# Substitutions in a nanobody modelled against a Campylobacter bilis DUF1828 protein

The target is a DUF1828 domain-containing protein from Campylobacter bilis, and the sequence shown may be only one domain of it.

Target sequence: MFICTKKDDCIKLSDGSETLRMLSLRGLDFDSEERLKDLQAIFYDFNIQKQNDDLFIFCKENELQARQANLIQAFVSINTI

Starting nanobody: QVQLQESGGGSVQAGGSLKLSCAASGRTDSIFNMGWFRQAPGQDREFVATIDLLGDTDYADSVKGRFTISRDNAKNTGYLQMNSLKPEDTAVYYCAALRGGYIRDPRTYDYWGQGTQVTVSS

Predicted structure:
């Protein structure tokens, strides 16, 4: 479930820290340089910002549906590391 | 391709104020976070502040209450208002832009300015 925050025509979509929390509950931490490198590549490709455990992206209102789909794809990729 | 240019650095007495500017040019539609980092001689680059497209901010504990980050999206320019400056704030200040990564981690930032010197004398 995404948390949607809007100001003007800009939207911020957040996972509410769920993706990294769920991986941590499975015993998968991103402590090693190898895992951090894989994670950073996904963040770069999908324009994902990370603050603590919160993952979020920005888009315009007319891009919302497409960006939600992209974010789901990114989270699937993160889960397969 | 994004180019960042800082300005506004200089020398000031402790307790004084400075305002830094960061002008962005090029493919600025890919800039979602603008950040400020600083580096004192012999030390690693340190997170200072970041601001996103919605204006949400994050500050290092050492500067909270003294520094204010802002941005003007129409001008593609970020600002760092630095008040109540201390000698330990002396550093080269860098503007940076993040395409994707950890907003506090300088290693994940994609675009960097050349830096502007801030010197605070006691």

The site spans target strand residues, including Thr5, Cys10, Lys12, Gln49 to Gln51 and Phe58, a helix bearing Phe43 and Tyr44, and a loop holding Asn47 and Ile48. Residues are numbered sequentially along each chain, not by an antibody scheme. All structures and binding outcomes here are computed, not measured. Each step substitutes residues in the nanobody's binding loops (CDRs) and is compared with the best design so far.

Step 1. Changing Asp52 to Arg in CDR2 and Arg99 to Lys in CDR3 makes predicted binding far weaker. The variant cannot be placed reliably on the target. Asp52 had formed a salt bridge with target Lys12, which Arg would probably repel, though losing Arg99's contacts with target Tyr44 and Gln49 may also matter.

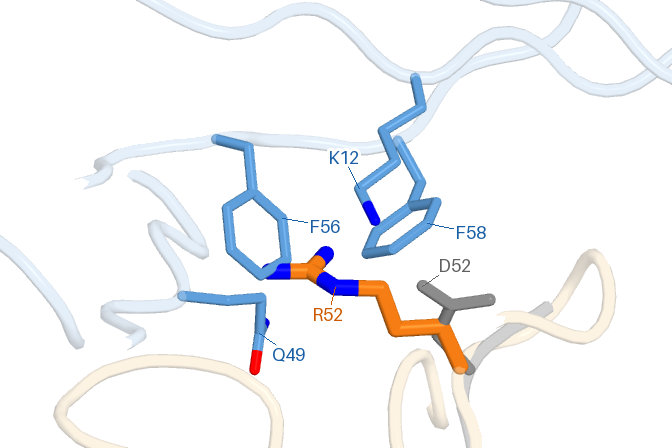
Asp52 to Arg, laid onto the earlier pose near target Lys12 and Phe58, with the old side chain gray, the new one orange and target residues blue. The close-ups each come from a single predicted structure, whose polar contacts are dashed; the text follows the consensus of the predictions, so the two can differ.

Step 2. With Leu53 to Ile in CDR2 and Gly100 to Ala in CDR3, the design ranks higher. Ile53 rests on target Cys10 and Phe58 as Leu did. Ala100 keeps the backbone hydrogen bond to target Gln40 and adds packing against Phe43, Tyr44 and Asn47. Its methyl group plausibly fills a gap, although neither substitution is tested alone. Both are carried forward.

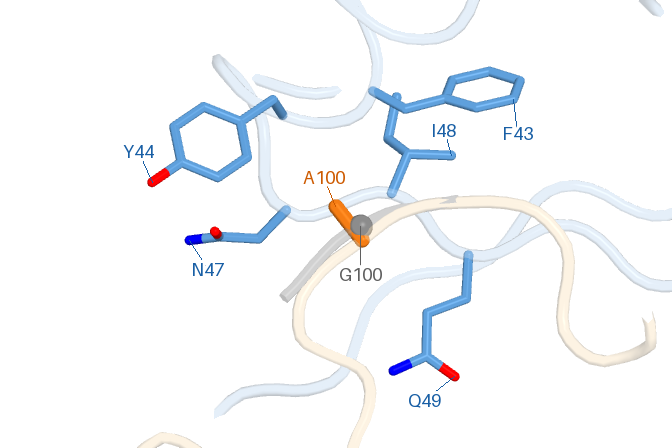
Gly100 to Ala beside target Phe43, Tyr44 and Asn47.

Step 3. Leu54 to Glu in CDR2, together with Arg99 to Asn, ranks far lower. No dependable pose emerges. Leu54 had covered target Thr5, Lys12 and Phe58, whereas Arg99 only grazes the target in the best design so far. Placing a charge against the aromatic ring may therefore be the greater cost.

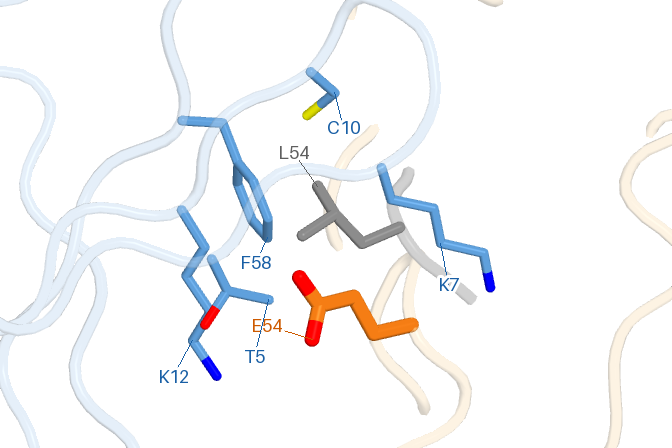
Leu54 to Glu near target Thr5, Lys12 and Phe58.

Step 4. When CDR3 takes Leu98 to His and Gly101 to His, predicted binding is much weaker. His98 loses Leu's hold on target Gln49. His101 keeps the backbone pairing with target Lys50 and reaches Phe43, Tyr44 and Asn47, but the salt bridges from binder Asp52 and Asp56 to target Lys12 disappear. The added bulk may pull CDR2 out of position.

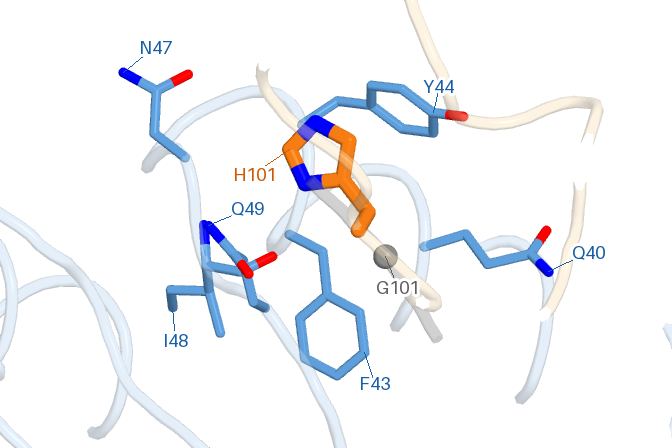
Gly101 to His among target Phe43, Tyr44, Asn47 and Ile48.

Step 5. Pairing Leu54 to Tyr with Leu98 to His ranks lower. Tyr54 hydrogen-bonds to target Thr5 and extends its packing to Lys6, Lys7 and Cys10. His98 hydrogen-bonds to target Gln49, but Leu's packing there is gone, as is the bond from binder Asn33. Disturbance around Gln49 may outweigh the broader contact in CDR2.

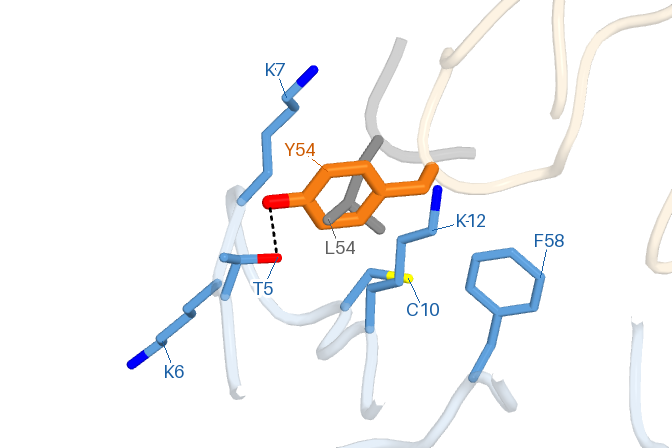
Leu54 to Tyr beside target Thr5, Lys7, Lys12 and Phe58.

Step 6. Predicted binding is weaker after Leu98 to Asn and Ala100 to Gly. Asn98 has no persistent contact, and Gly100 gives up the packing on target Phe43 and Tyr44. The nanobody shifts, losing its salt bridges to target Lys12, while binder Arg99 finds target Glu63. The nonpolar side chains may have helped to seat CDR3.

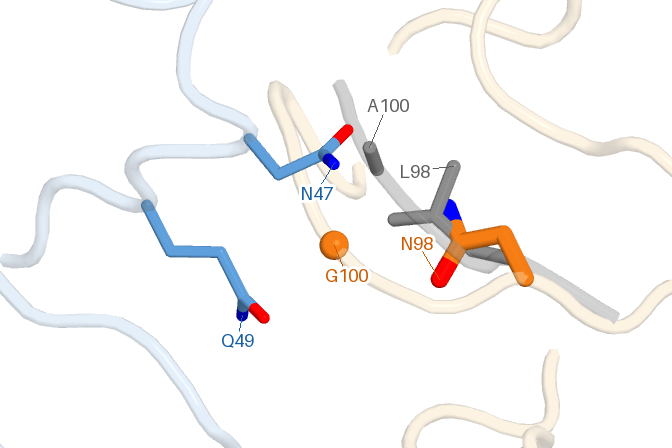
Ala100 to Gly and Leu98 to Asn near target Asn47 and Gln49, with the old binder laid onto the new pose.

Step 7. Arg99 to Tyr, made alone, ranks lower. Either side chain merely brushes target Asn47 and Gln49, so the contacts do not explain the difference.

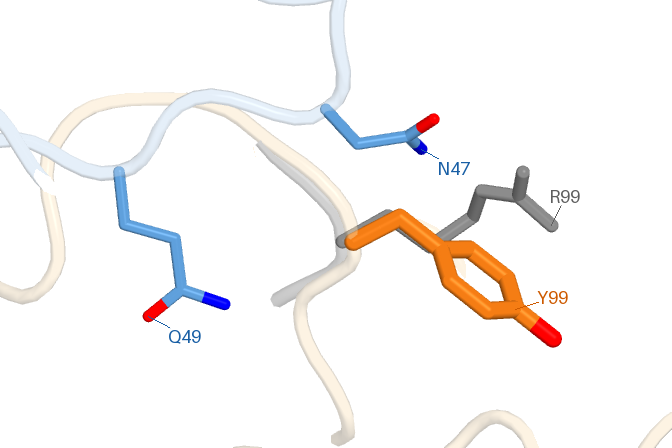
Arg99 to Tyr near target Asn47 and Gln49.

Step 8. Combining Asn33 to Val in CDR1 with Leu54 to Gly gives weaker predicted binding. Val's side chain cannot make Asn's hydrogen bond to target Gln49, and binder Leu98 also loses contact with that residue. Gly54 has no side chain to cover target Thr5, Lys12 and Phe58. Either loss could be responsible.

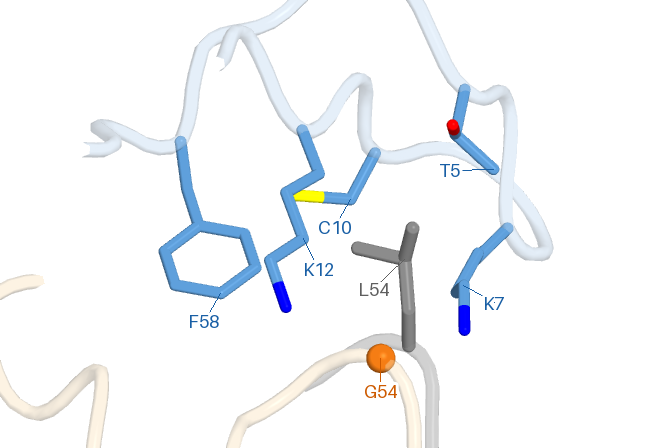
Leu54 to Gly near target Thr5, Lys12 and Phe58.

Step 9. The single substitution Tyr102 to Ala in CDR3 ranks higher. Tyr had lain against target Leu36, Phe43 and Lys50, whereas Ala scarcely reaches Lys50. Contacts are lost, so they offer no direct explanation, but the large ring may have constrained the loop's fit. Ala102 is carried forward.

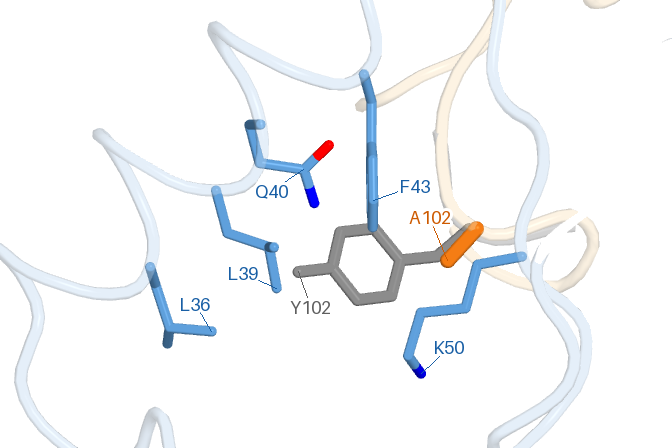
Tyr102 to Ala near target Leu36, Phe43 and Lys50.

Step 10. Phe32 to Tyr in CDR1, with Arg99 to Tyr, leaves predicted binding about the same. Tyr32 sits on target Phe58 as Phe did. In the best design so far, Arg99 hydrogen-bonds to target Asn47 and the backbone of Tyr44, and Tyr99 trades these bonds for packing on the same residues, perhaps an even exchange. Neither substitution is kept.

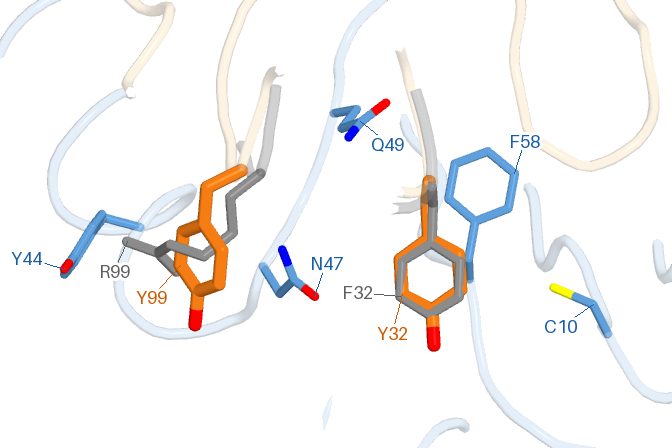
Arg99 to Tyr and Phe32 to Tyr near target Tyr44, Asn47 and Phe58.

Step 11. The ranking is essentially unchanged by Leu98 to Ile with Arg99 to Tyr. Ile98 meets target Gln49 through a backbone hydrogen bond in place of Leu's packing. Tyr99 lies against target Tyr44 and Asn47 and retains a hydrogen bond to the latter. These contacts seem comparable to the old ones, and the pair is not kept.

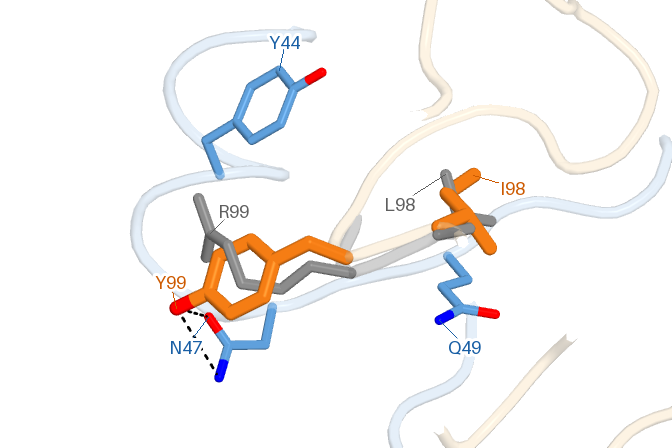
Arg99 to Tyr and Leu98 to Ile near target Tyr44, Asn47 and Gln49.

Step 12. Ile53 to Leu and Ala102 to Tyr, both returns to starting residues, rank lower. Position 53 touches target Cys10 and Phe58 either way, and Tyr102 regains its packing on target Phe43 and Lys50. As in step 9, that packing appears not to pay, though Leu53 may share the cost.

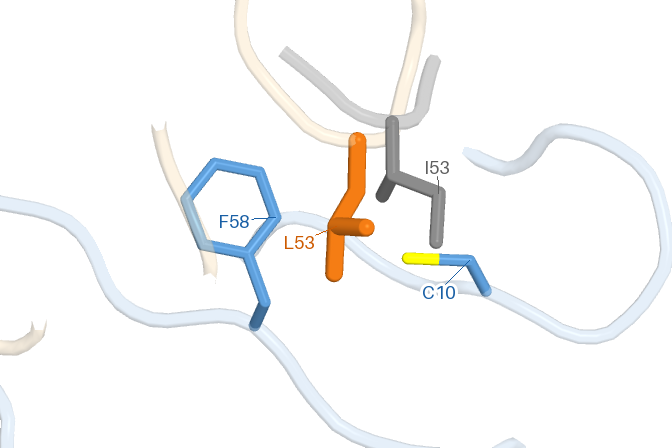
Ile53 to Leu against target Cys10 and Phe58.

Step 13. With Asn33 to Gln and Leu98 to Ile, predicted binding is stronger. Gln33 preserves the hydrogen bond and packing with target Gln49, Ile98 bonds to it through the backbone, and binder Ile103 now packs on it too. The longer amide may fit better here, but its effect is not separated from that of Ile98. Both are carried forward.

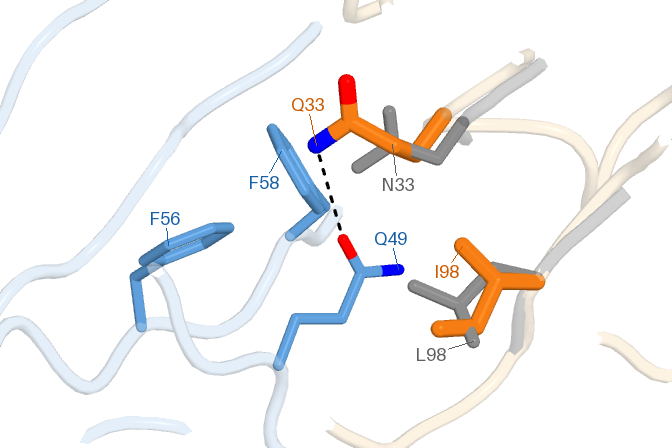
Asn33 to Gln and Leu98 to Ile near target Gln49, Phe56 and Phe58.

Step 14. Leu54 to Met makes no appreciable difference to the ranking. Met keeps target Lys12 and Phe58 covered and exchanges Thr5 for Lys7, Cys10 and Ile11. A flexible hydrophobic chain of similar size apparently serves equally well, and Leu54 stays.

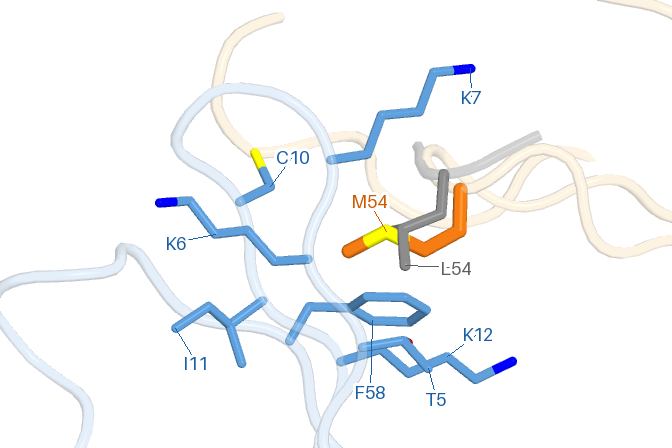
Leu54 to Met near target Cys10, Ile11, Lys12 and Phe58.

Step 15. Ala100 to Gly, with Asp110 to Leu later in CDR3, ranks far lower. Gly100 makes a backbone hydrogen bond to target Gln40 but no longer packs on Tyr44 and Asn47, and binder Gln33 and Ile98 lose their hydrogen bonds to target Gln49. Position 110 has no lasting target contact in either form, so any effect it has is probably on loop shape.

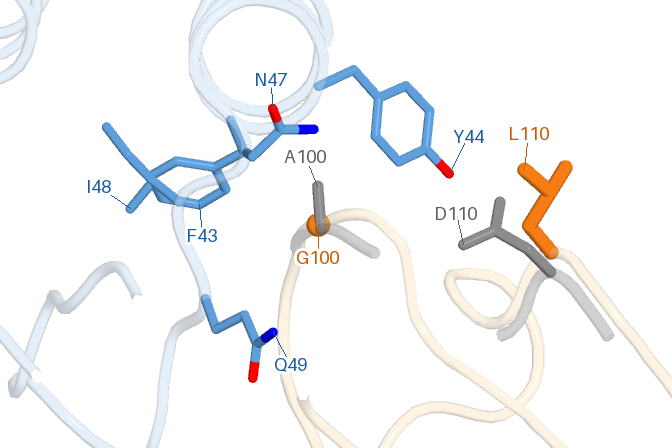
Ala100 to Gly and Asp110 to Leu, with target Tyr44, Asn47 and Gln49.

Step 16. Predicted binding is far weaker with Gly101 to Asn alone. The variant has no well-defined pose. Gly101 had paired its backbone with those of target Ile48 and Lys50. Taken with step 4, this suggests that a side chain here crowds the interface or disfavors the backbone shape needed.

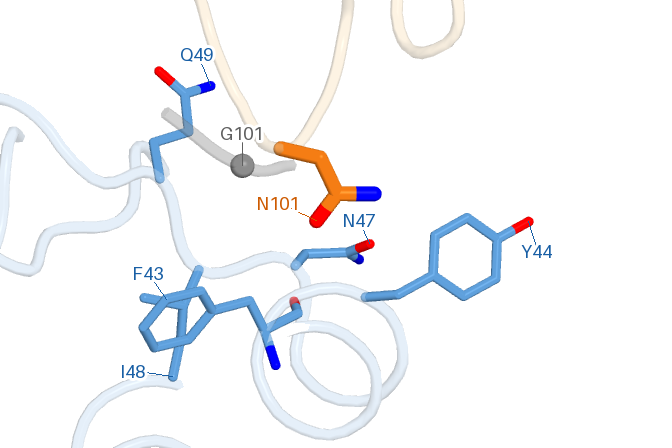
Gly101 to Asn near target Asn47, Ile48 and Gln49.

Step 17. A design with Ile98 to Asn and Ala102 to Tyr ranks much lower. Asn98 still hydrogen-bonds to target Gln49 and Tyr102 packs on Lys50, while binder Arg99 loses its packing on target Asn47. These modest changes hardly explain so large a drop, although both new residues also appear in earlier, lower-ranking variants.

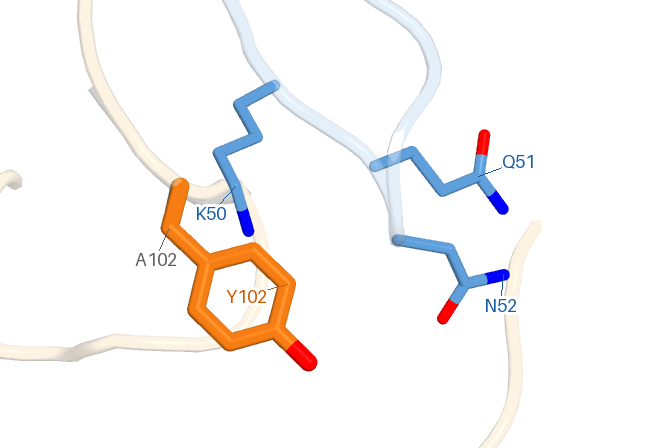
Ala102 to Tyr near target Lys50, Gln51 and Asn52.

The best design overall comes from step 13 and carries Asn33 to Gln, Leu53 to Ile, Leu98 to Ile, Gly100 to Ala and Tyr102 to Ala. It ranks far higher than the start, and its interface is predicted with confidence.

Final nanobody: QVQLQESGGGSVQAGGSLKLSCAASGRTDSIFQMGWFRQAPGQDREFVATIDILGDTDYADSVKGRFTISRDNAKNTGYLQMNSLKPEDTAVYYCAAIRAGAIRDPRTYDYWGQGTQVTVSS

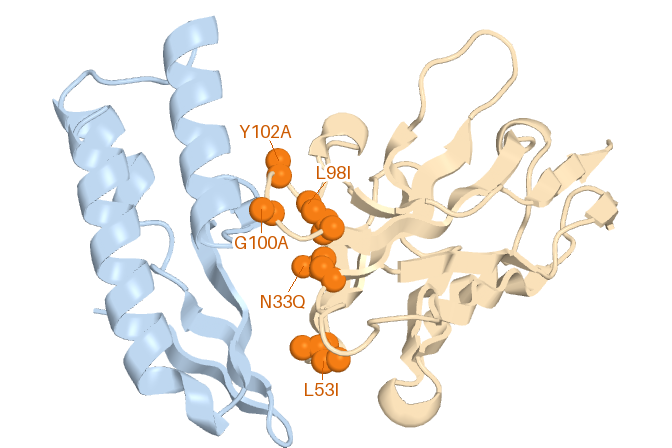
The final complex, with the target pale blue, the binder pale orange and side chains that differ from the start as orange spheres.

The predictions favor a binder whose CDR3 pairs with the target's backbone, through Gly101 at target Ile48 and Lys50 and through Ile103 at Lys50. Flanking the glycine, they favor small side chains: Ala100 against target Tyr44 and Asn47, and Ala in place of Tyr at 102. Target Gln49 appears best served by a hydrogen-bonding amide at binder position 33 and an aliphatic residue at 98, while Arg99 bonds to target Tyr44 and Asn47.

Across the strands, the favored design covers target Phe58 with hydrophobic Phe32, Ile53 and Leu54, for which Met is a comparable alternative. Acidic Asp52 and Asp56 meet target Lys12, and binder Asp58 hydrogen-bonds to target Gln51.

The predictions argue most directly against a substantial side chain at binder position 101 or Tyr at 102, and Tyr at 99 brings no gain. On the weaker evidence of paired substitutions, they also disfavor a positive charge at 52, Glu, Gly or Tyr at 54, His or Asn at 98, and Gly at 100. Added contact alone is a poor guide, especially where it comes with lost bonds to target Lys12 or Gln49.